Student: The target is ribosome-binding factor A from an unclassified member of candidate division Zixibacteria, possibly just one domain of it. Its site is mostly helical, with loops and part of a strand, and the binder is a nanobody.

Target sequence: MEFSRVDRLQSQIIKEISDIVANELRDTPPAMITFTRAEISRDLKYAKVYFSVLGKDDDMTPSFEFLKRHAGVIRHMVGKRMRIRFTPEITFHFDTSTAHVMRINEILEQIKRDEKKP

Starting nanobody: QVQLQESGGGLVQAGGSLRLSCAASGSTSGIYNMGWYRQAPGKQRELLASITNRGRTWYADSVKDRFTISRDNAKNTVYLQINSLKPEDTAVYYCNSLVLSRRRTFTEYWGQGTQVTVSS

Backbone model:
Amino acid sequence: MEFSRVDRLQSQIIKEISDIVANELRDTPPAMITFTRAEISRDLKYAKVYFSVLGKDDDMTPSFEFLKRHAGVIRHMVGKRMRIRFTPEITFHFDTSTAHVMRINEILEQIKRDEKKP
Amino acid sequence: QVQLQESGGGLVQAGGSLRLSCAASGSTSGIYNMGWYRQAPGKQRELLASITNRGRTWYADSVKDRFTISRDNAKNTVYLQINSLKPEDTAVYYCNSLVLSRRRTFTEYWGQGTQVTVSS
């Protein structure tokens, strides 16, 4: 029961953020941003929202800057749409499991090699 | 765990050029990209240019005909060549990096900034 409610909130916040970013902001995103999952804290005060960027890997930084610039407006609109008493603070995080996987895996292997050197 | 150190700022006359440098040190194997931002007094910090560890570049429209980002072969230093400088380019210029961890998460690191002042 408790997991079911949190799971529904996490799915709902992704749906609302996706629509807000695609359709409701004054500025358009610099690339196609896909929101893949959310992790809401048990006290419902914080939400980590994961995203990926379709296209070239040079689109990642400007997309992250776009989300950071609009985080306050996005949170405000989420609160209005979901009619929740406390809107969680929203932070955006790259989802490294869906896009650019080959590139990310190469970097992870380099980290492992460098950590094993004396 | 990554440290970023900018250099190359200073006072220059309008129409002039500067080359900014950013050296990364520490646990640098996870660096995904490096980039340059600036912040003028009373304004929000803006992203100017970035370069990935594969050499792909991105430029803001406001600067793409005057600024060039590049990376040396060691991948730990990036440069921003800033040409045809105007008084409105006066700002503190910051280096930034997205660094990937073993846990597959990115962390942002920031340099301390270097002042560029363009006189008319």

How should I read the comparisons?

Tutor: Every structure and outcome here is a computed prediction, untested by experiment. Each mutant is built on the best design so far, the reference, and compared with it. Changes are always in the binder, and numbering runs sequentially along each chain, without an antibody scheme.

Student: What happens with S29Y and Y32H in CDR1, plus R104G in CDR3?

Tutor: The modelled interface deteriorates sharply. In the reference, Ser29 hydrogen-bonds to target Asp114, Tyr32 rests against target Met60, Arg103 and Ile107, and Arg104 bonds to target Thr96 and Asn105. The mutant cannot be placed reliably, and no single change can be blamed.

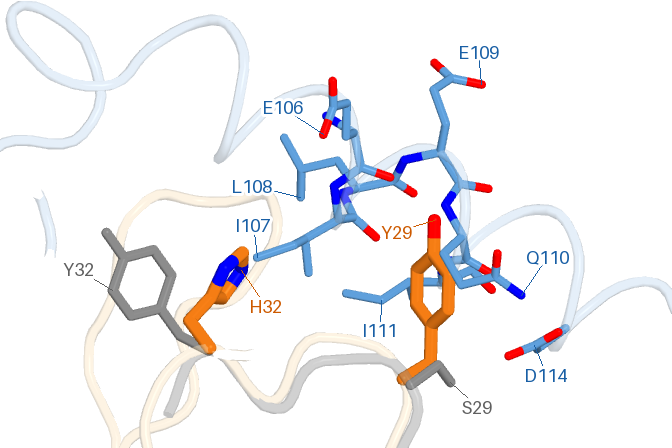
Y32H and S29Y laid onto the earlier pose near target Ile107, Ile111 and Asp114, with old side chains gray, new ones orange and target residues blue. Here and below, any dashes link polar atoms that lie close in one sampled model; a bond that most other predictions lack is treated as absent in the text.

Student: And T52N, in CDR2?

Tutor: The predicted effect is strongly negative. Thr52 lies against the target's loop residues Asp57 and Asp58, whereas asparagine leaves the docking uncertain. Perhaps the compact, branched threonine fits where a longer amide cannot.

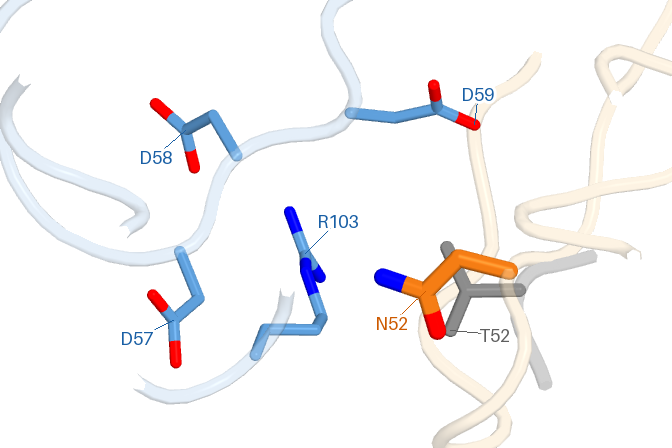
T52N beside target Asp57, Asp58 and Asp59.

Student: What about R102K in CDR3?

Tutor: The modelled interface deteriorates. Lysine keeps the salt bridge to target Glu115 but loses arginine's packing against that residue and Ile111, which suggests that charge is only part of what arginine supplies here.

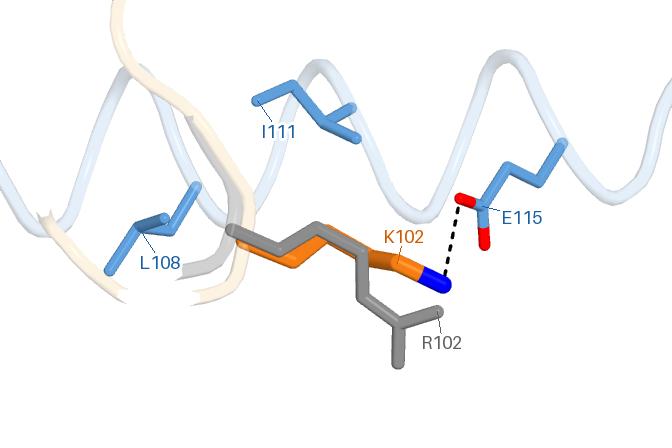
R102K with target Leu108, Ile111 and Glu115.

Student: How does S29R fare?

Tutor: It has a large negative predicted effect. Serine nestles against target Gln110, Ile111 and Asp114, and with arginine no dependable pose emerges. Despite the nearby acid, a long side chain may be hard to fit against this helix.

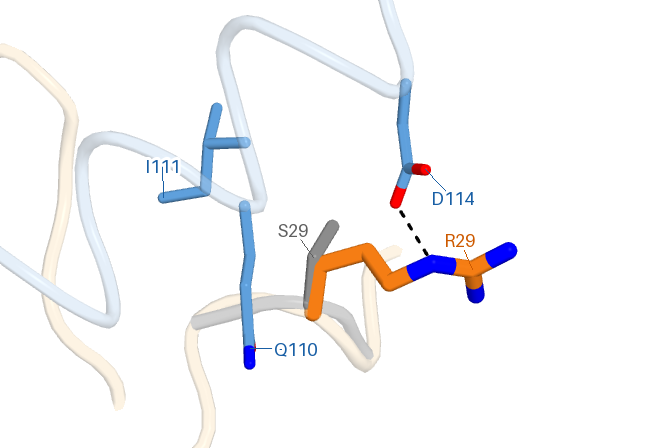
S29R near target Gln110, Ile111 and Asp114.

Student: What does F106T do in CDR3?

Tutor: The predicted effect is neutral, so the reference stays. Phenylalanine contacts target Met60, Phe94 and Thr96. Threonine instead meets target Phe64, His93 and Phe94, with hydrogen bonds involving the backbone that may offset the missing ring.

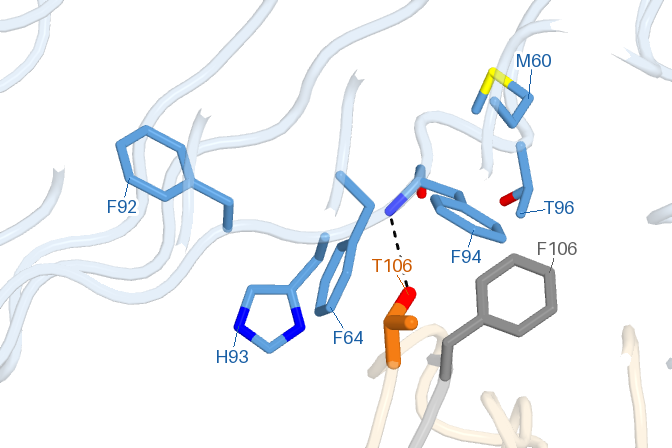
F106T among target Met60, Phe64, His93 and Phe94.

Student: And S50T in CDR2?

Tutor: The modelled interface improves, making this the reference. Serine only grazes target Thr61, while threonine packs against it and hydrogen-bonds to target Asp59. Binder Asn33 and Thr52 also pick up Asp59. The added methyl probably fills a gap and helps orient the hydroxyl.

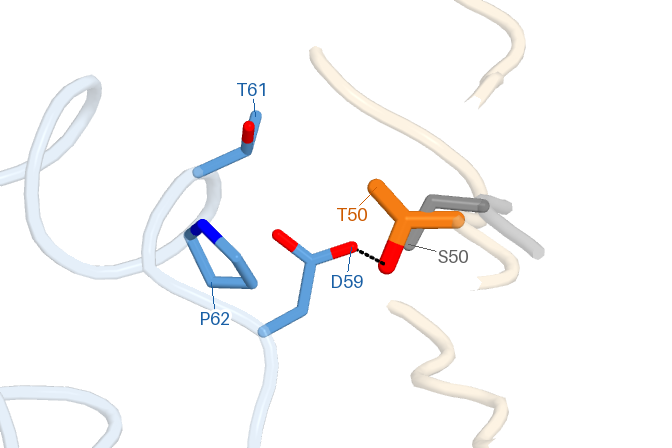
S50T beside target Asp59, Thr61 and Pro62.

Student: What follows from R104L?

Tutor: The modelled interface holds level, and the change is not kept. Leucine retains the bond from its own backbone to target Thr96 and the contact with target Leu108. Arginine's side-chain bonds to target Thr96 and Asn105 disappear, so they seem dispensable.

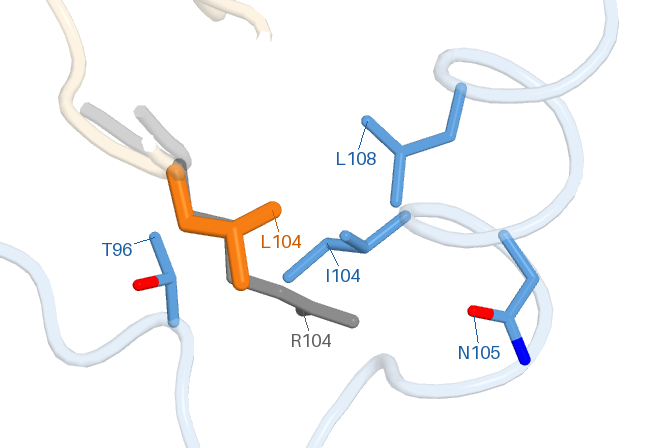
R104L with target Thr96, Asn105 and Leu108.

Student: How about N53T in CDR2?

Tutor: There is little predicted effect, and Asn53 stays. Both small polar residues hydrogen-bond to target Arg103, which may explain the tie, although binder Tyr32 loses its own bond to that arginine.

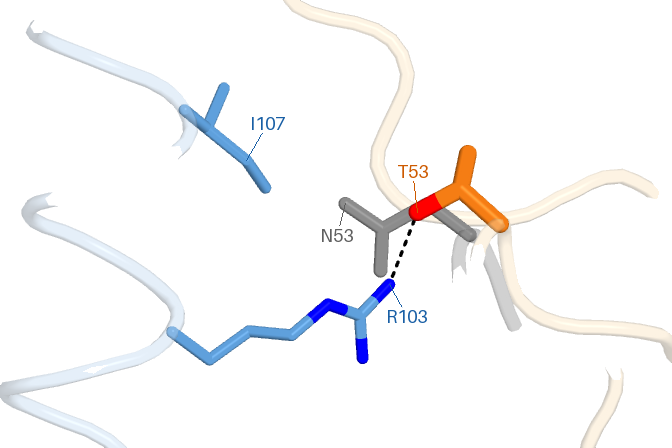
N53T near target Arg103 and Ile107.

Student: What of L98F in CDR3?

Tutor: The predicted effect is positive, and this mutant becomes the reference. Leucine touches only target Phe94 at this stage, whereas phenylalanine also reaches Thr61 and Phe64. A broad ring plausibly fills this aromatic patch better. Binder Tyr32 gains contact with target Phe94 too, while losing its packing against Met60.

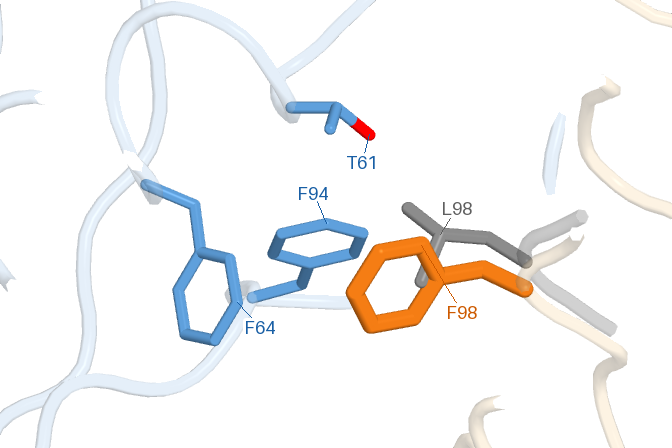
L98F among target Thr61, Phe64 and Phe94.

Student: Suppose Y32K, R104F and F106L come together?

Tutor: The modelled interface deteriorates greatly. Tyr32 touches target Asp59, Phe94, Arg103 and Ile107 and bonds to the Met60 backbone, but lysine finds no lasting partner. Binder Phe104 makes only a backbone bond to target Thr96, while Leu106 still reaches target Phe94. The pose shifts as well. Losing the tyrosine is a plausible cause, though it is not isolated.

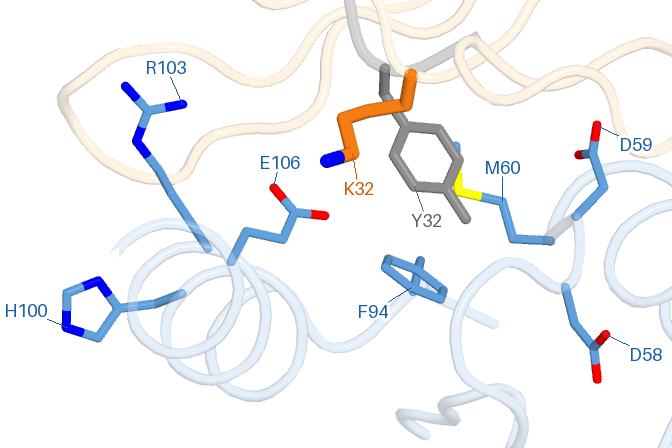
Y32K with target Asp59, Met60, Phe94 and Arg103.

Student: And R103G, in the binder's CDR3?

Tutor: The modelled interface is essentially unchanged, so the reference stands. Neither arginine nor glycine engages the target steadily. Binder Asn53 loses its bond to the target's own Arg103 at no evident cost.

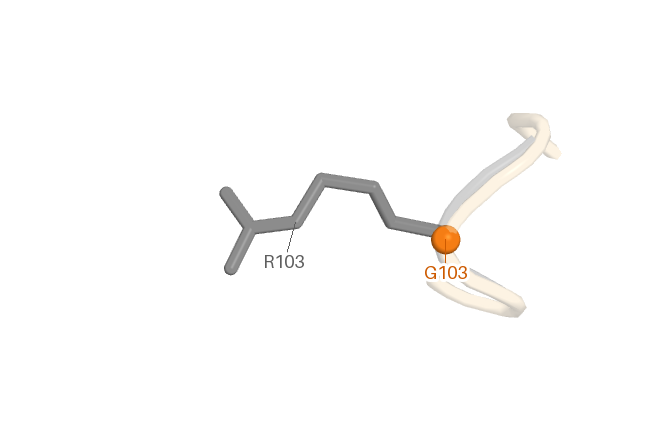
R103G, with no target residue close enough to draw.

Student: What about G30T in CDR1, R56D in CDR2 and R102N in CDR3?

Tutor: Together they have a strongly negative predicted effect. Arg56 loses its salt bridge to target Asp58, and the new aspartate sits near target Asp57, where repulsion is likely. Asn102 gives up the bridge to target Glu115, and Thr30 lacks even glycine's light touch on the helix. Charge may explain much of this, but the contributions cannot be separated.

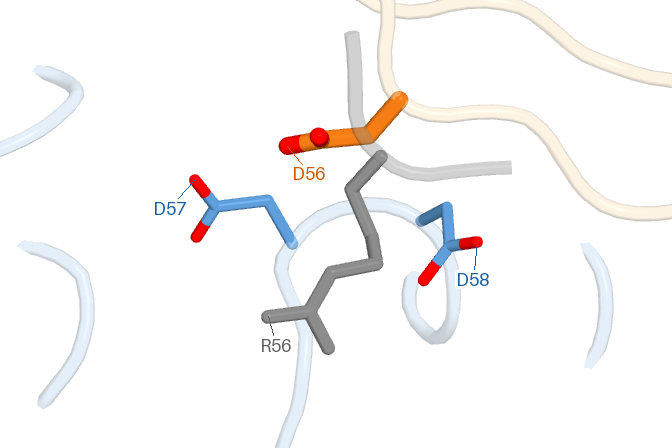
R56D beside target Asp57 and Asp58.

Student: How does S29D do with S101G and R103G in CDR3?

Tutor: The modelled interface improves, and all three changes enter the reference. Asp29 keeps target Ile111 but drops serine's contacts with Gln110 and Asp114. Gly101, like the serine before it, only brushes the target, and Gly103 has no steady partner. Meanwhile, binder Tyr32 trades target Arg103 and Ile107 for Met60, His100 and Ile104. The changed residues' own contacts do not explain the gain; that rearrangement might.

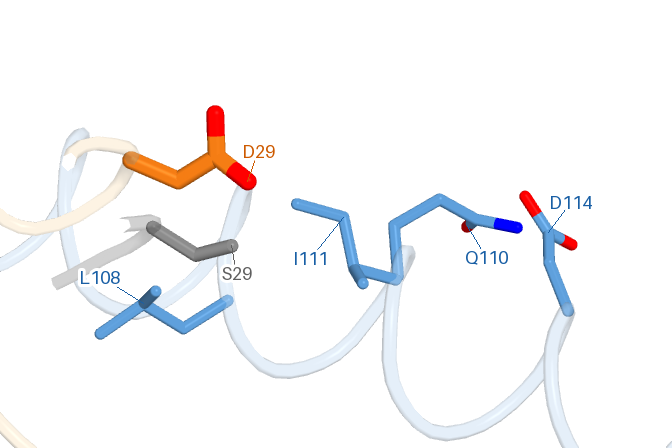
S29D near target Gln110, Ile111 and Asp114.

Student: What does Y32N do?

Tutor: Its predicted effect is severely negative. Tyrosine now hydrogen-bonds to the target backbone at Asp58 and Met60 while lying among Asp59, Met60, Phe94, His100 and Ile104. Asparagine yields no trustworthy placement, probably because it is too short to span these surfaces.

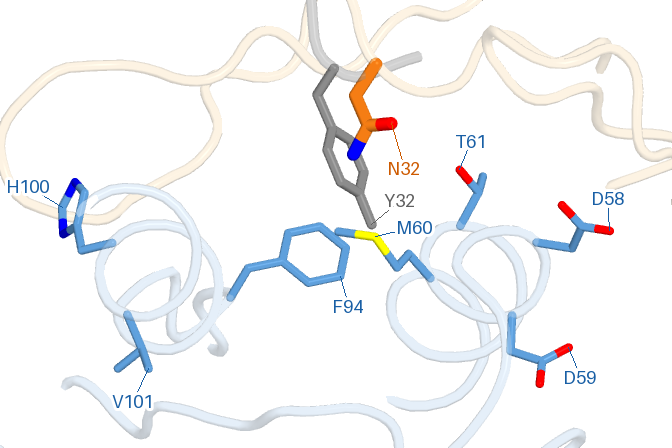
Y32N among target Asp58, Met60, Phe94 and His100.

Student: And G30N?

Tutor: Here the modelled interface deteriorates. Glycine skims target Ile104 and Leu108, and asparagine packs against Leu108. However, binder Tyr32 loses its packing with target Met60, and binder Thr52 and Asn53 lose contacts with target His100. The added side chain may nudge neighbouring loops out of place.

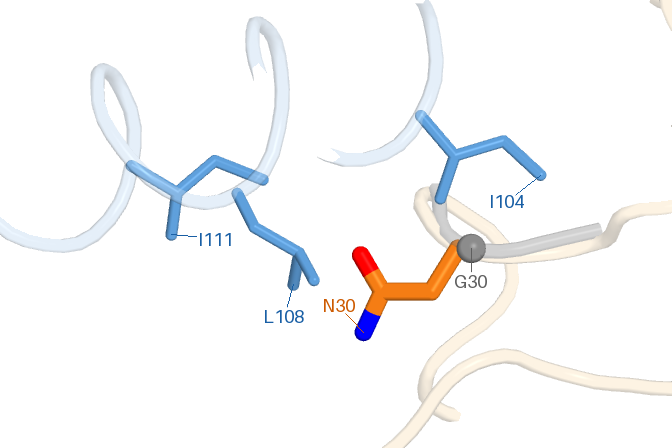
G30N with target Ile104, Leu108 and Ile111.

Student: What happens with I31P and Y32P in CDR1, plus F98W?

Tutor: The predicted effect is heavily negative. Ile31 scarcely meets the target, but Tyr32 is well embedded and Phe98 lies against target Phe64 and Phe94. The mutant has no reliable pose. Consecutive prolines could distort the loop as well as remove the tyrosine ring, and tryptophan may be too bulky.

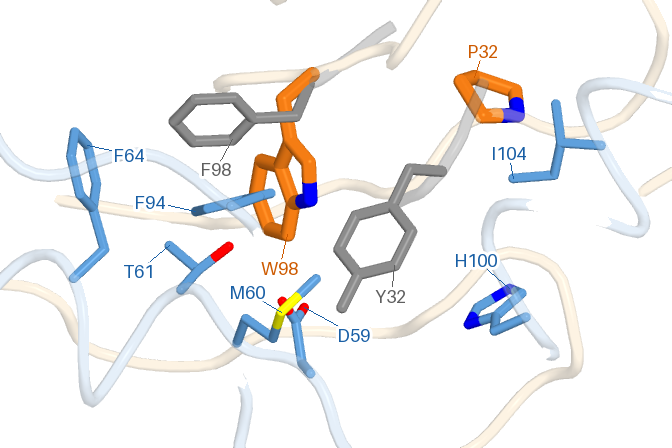
Y32P and F98W laid onto the earlier pose near target Met60, Phe64 and Phe94.

Student: How about G30E and F98Y, with W58Y in CDR2?

Tutor: The modelled interface deteriorates markedly. Binder Tyr58 still meets target Pro62, and Tyr98 still meets target Phe64 and Phe94, but Glu30 has no stable contact. The pose moves, and binder Tyr32 loses packing against target Met60 and Phe94. This echoes G30N, although either aromatic swap could contribute.

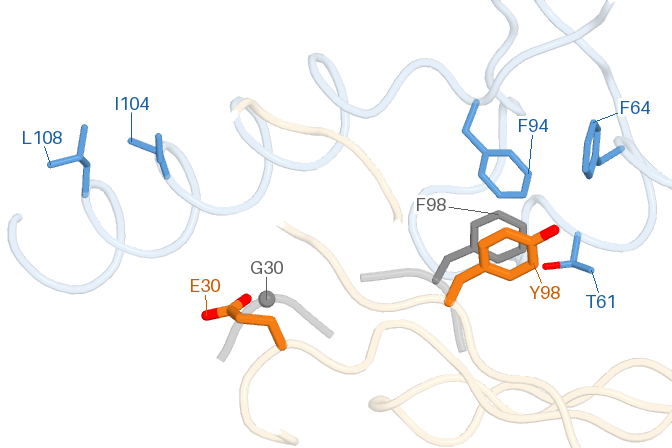
F98Y and G30E with target Phe64, Phe94, Ile104 and Leu108.

Student: And Y32H by itself?

Tutor: The predicted effect is negative by a wide margin. With histidine, the nanobody cannot be docked with confidence. Its smaller, more polar ring presumably cannot match both tyrosine's packing and its reach to the target backbone at Asp58 and Met60.

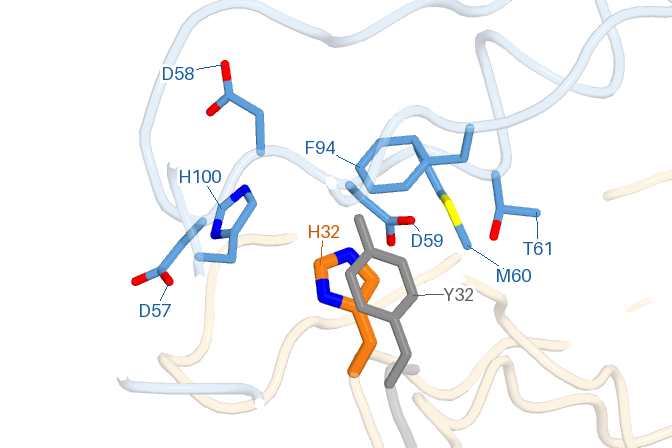
Y32H among target Asp58, Met60, Phe94 and His100.

Student: Which design comes out best overall?

Tutor: The one carrying S29D, S50T, L98F, S101G and R103G. Its modelled interface improves greatly on the starting one and is predicted with confidence.

Final nanobody: QVQLQESGGGLVQAGGSLRLSCAASGSTDGIYNMGWYRQAPGKQRELLATITNRGRTWYADSVKDRFTISRDNAKNTVYLQINSLKPEDTAVYYCNSFVLGRGRTFTEYWGQGTQVTVSS

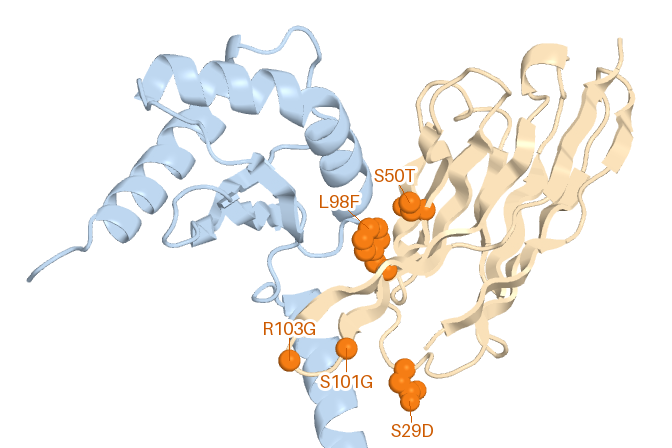
The whole final complex, with the target pale blue, the binder pale orange and side chains that differ from the start as orange spheres.

Student: So what does this target want from a binder?

Tutor: The predictions favor an aromatic centre. Binder Tyr32 links the target's Asp58 to Met60 stretch with Phe94, His100 and Ile104, while binder Phe98 covers target Phe64 and Phe94. Beside the acidic loop, they favor compact threonines at binder positions 50 and 52, and probably a positive residue at 56. Binder Leu100 against the helix, and framework Tyr37 and Leu47 against target Glu65, also make contacts, though no mutant tests them.

Binder positions 53, 103, 104 and 106 each tolerate the single change tried alone. Position 29 appears to suit short side chains, and position 30 glycine. Arginine is preferred to lysine at 102, although its salt bridge is absent from the final model. The predictions argue against replacing Tyr32, adding bulk at 29 or 30, and, less certainly, facing the target's acidic loop with another acid.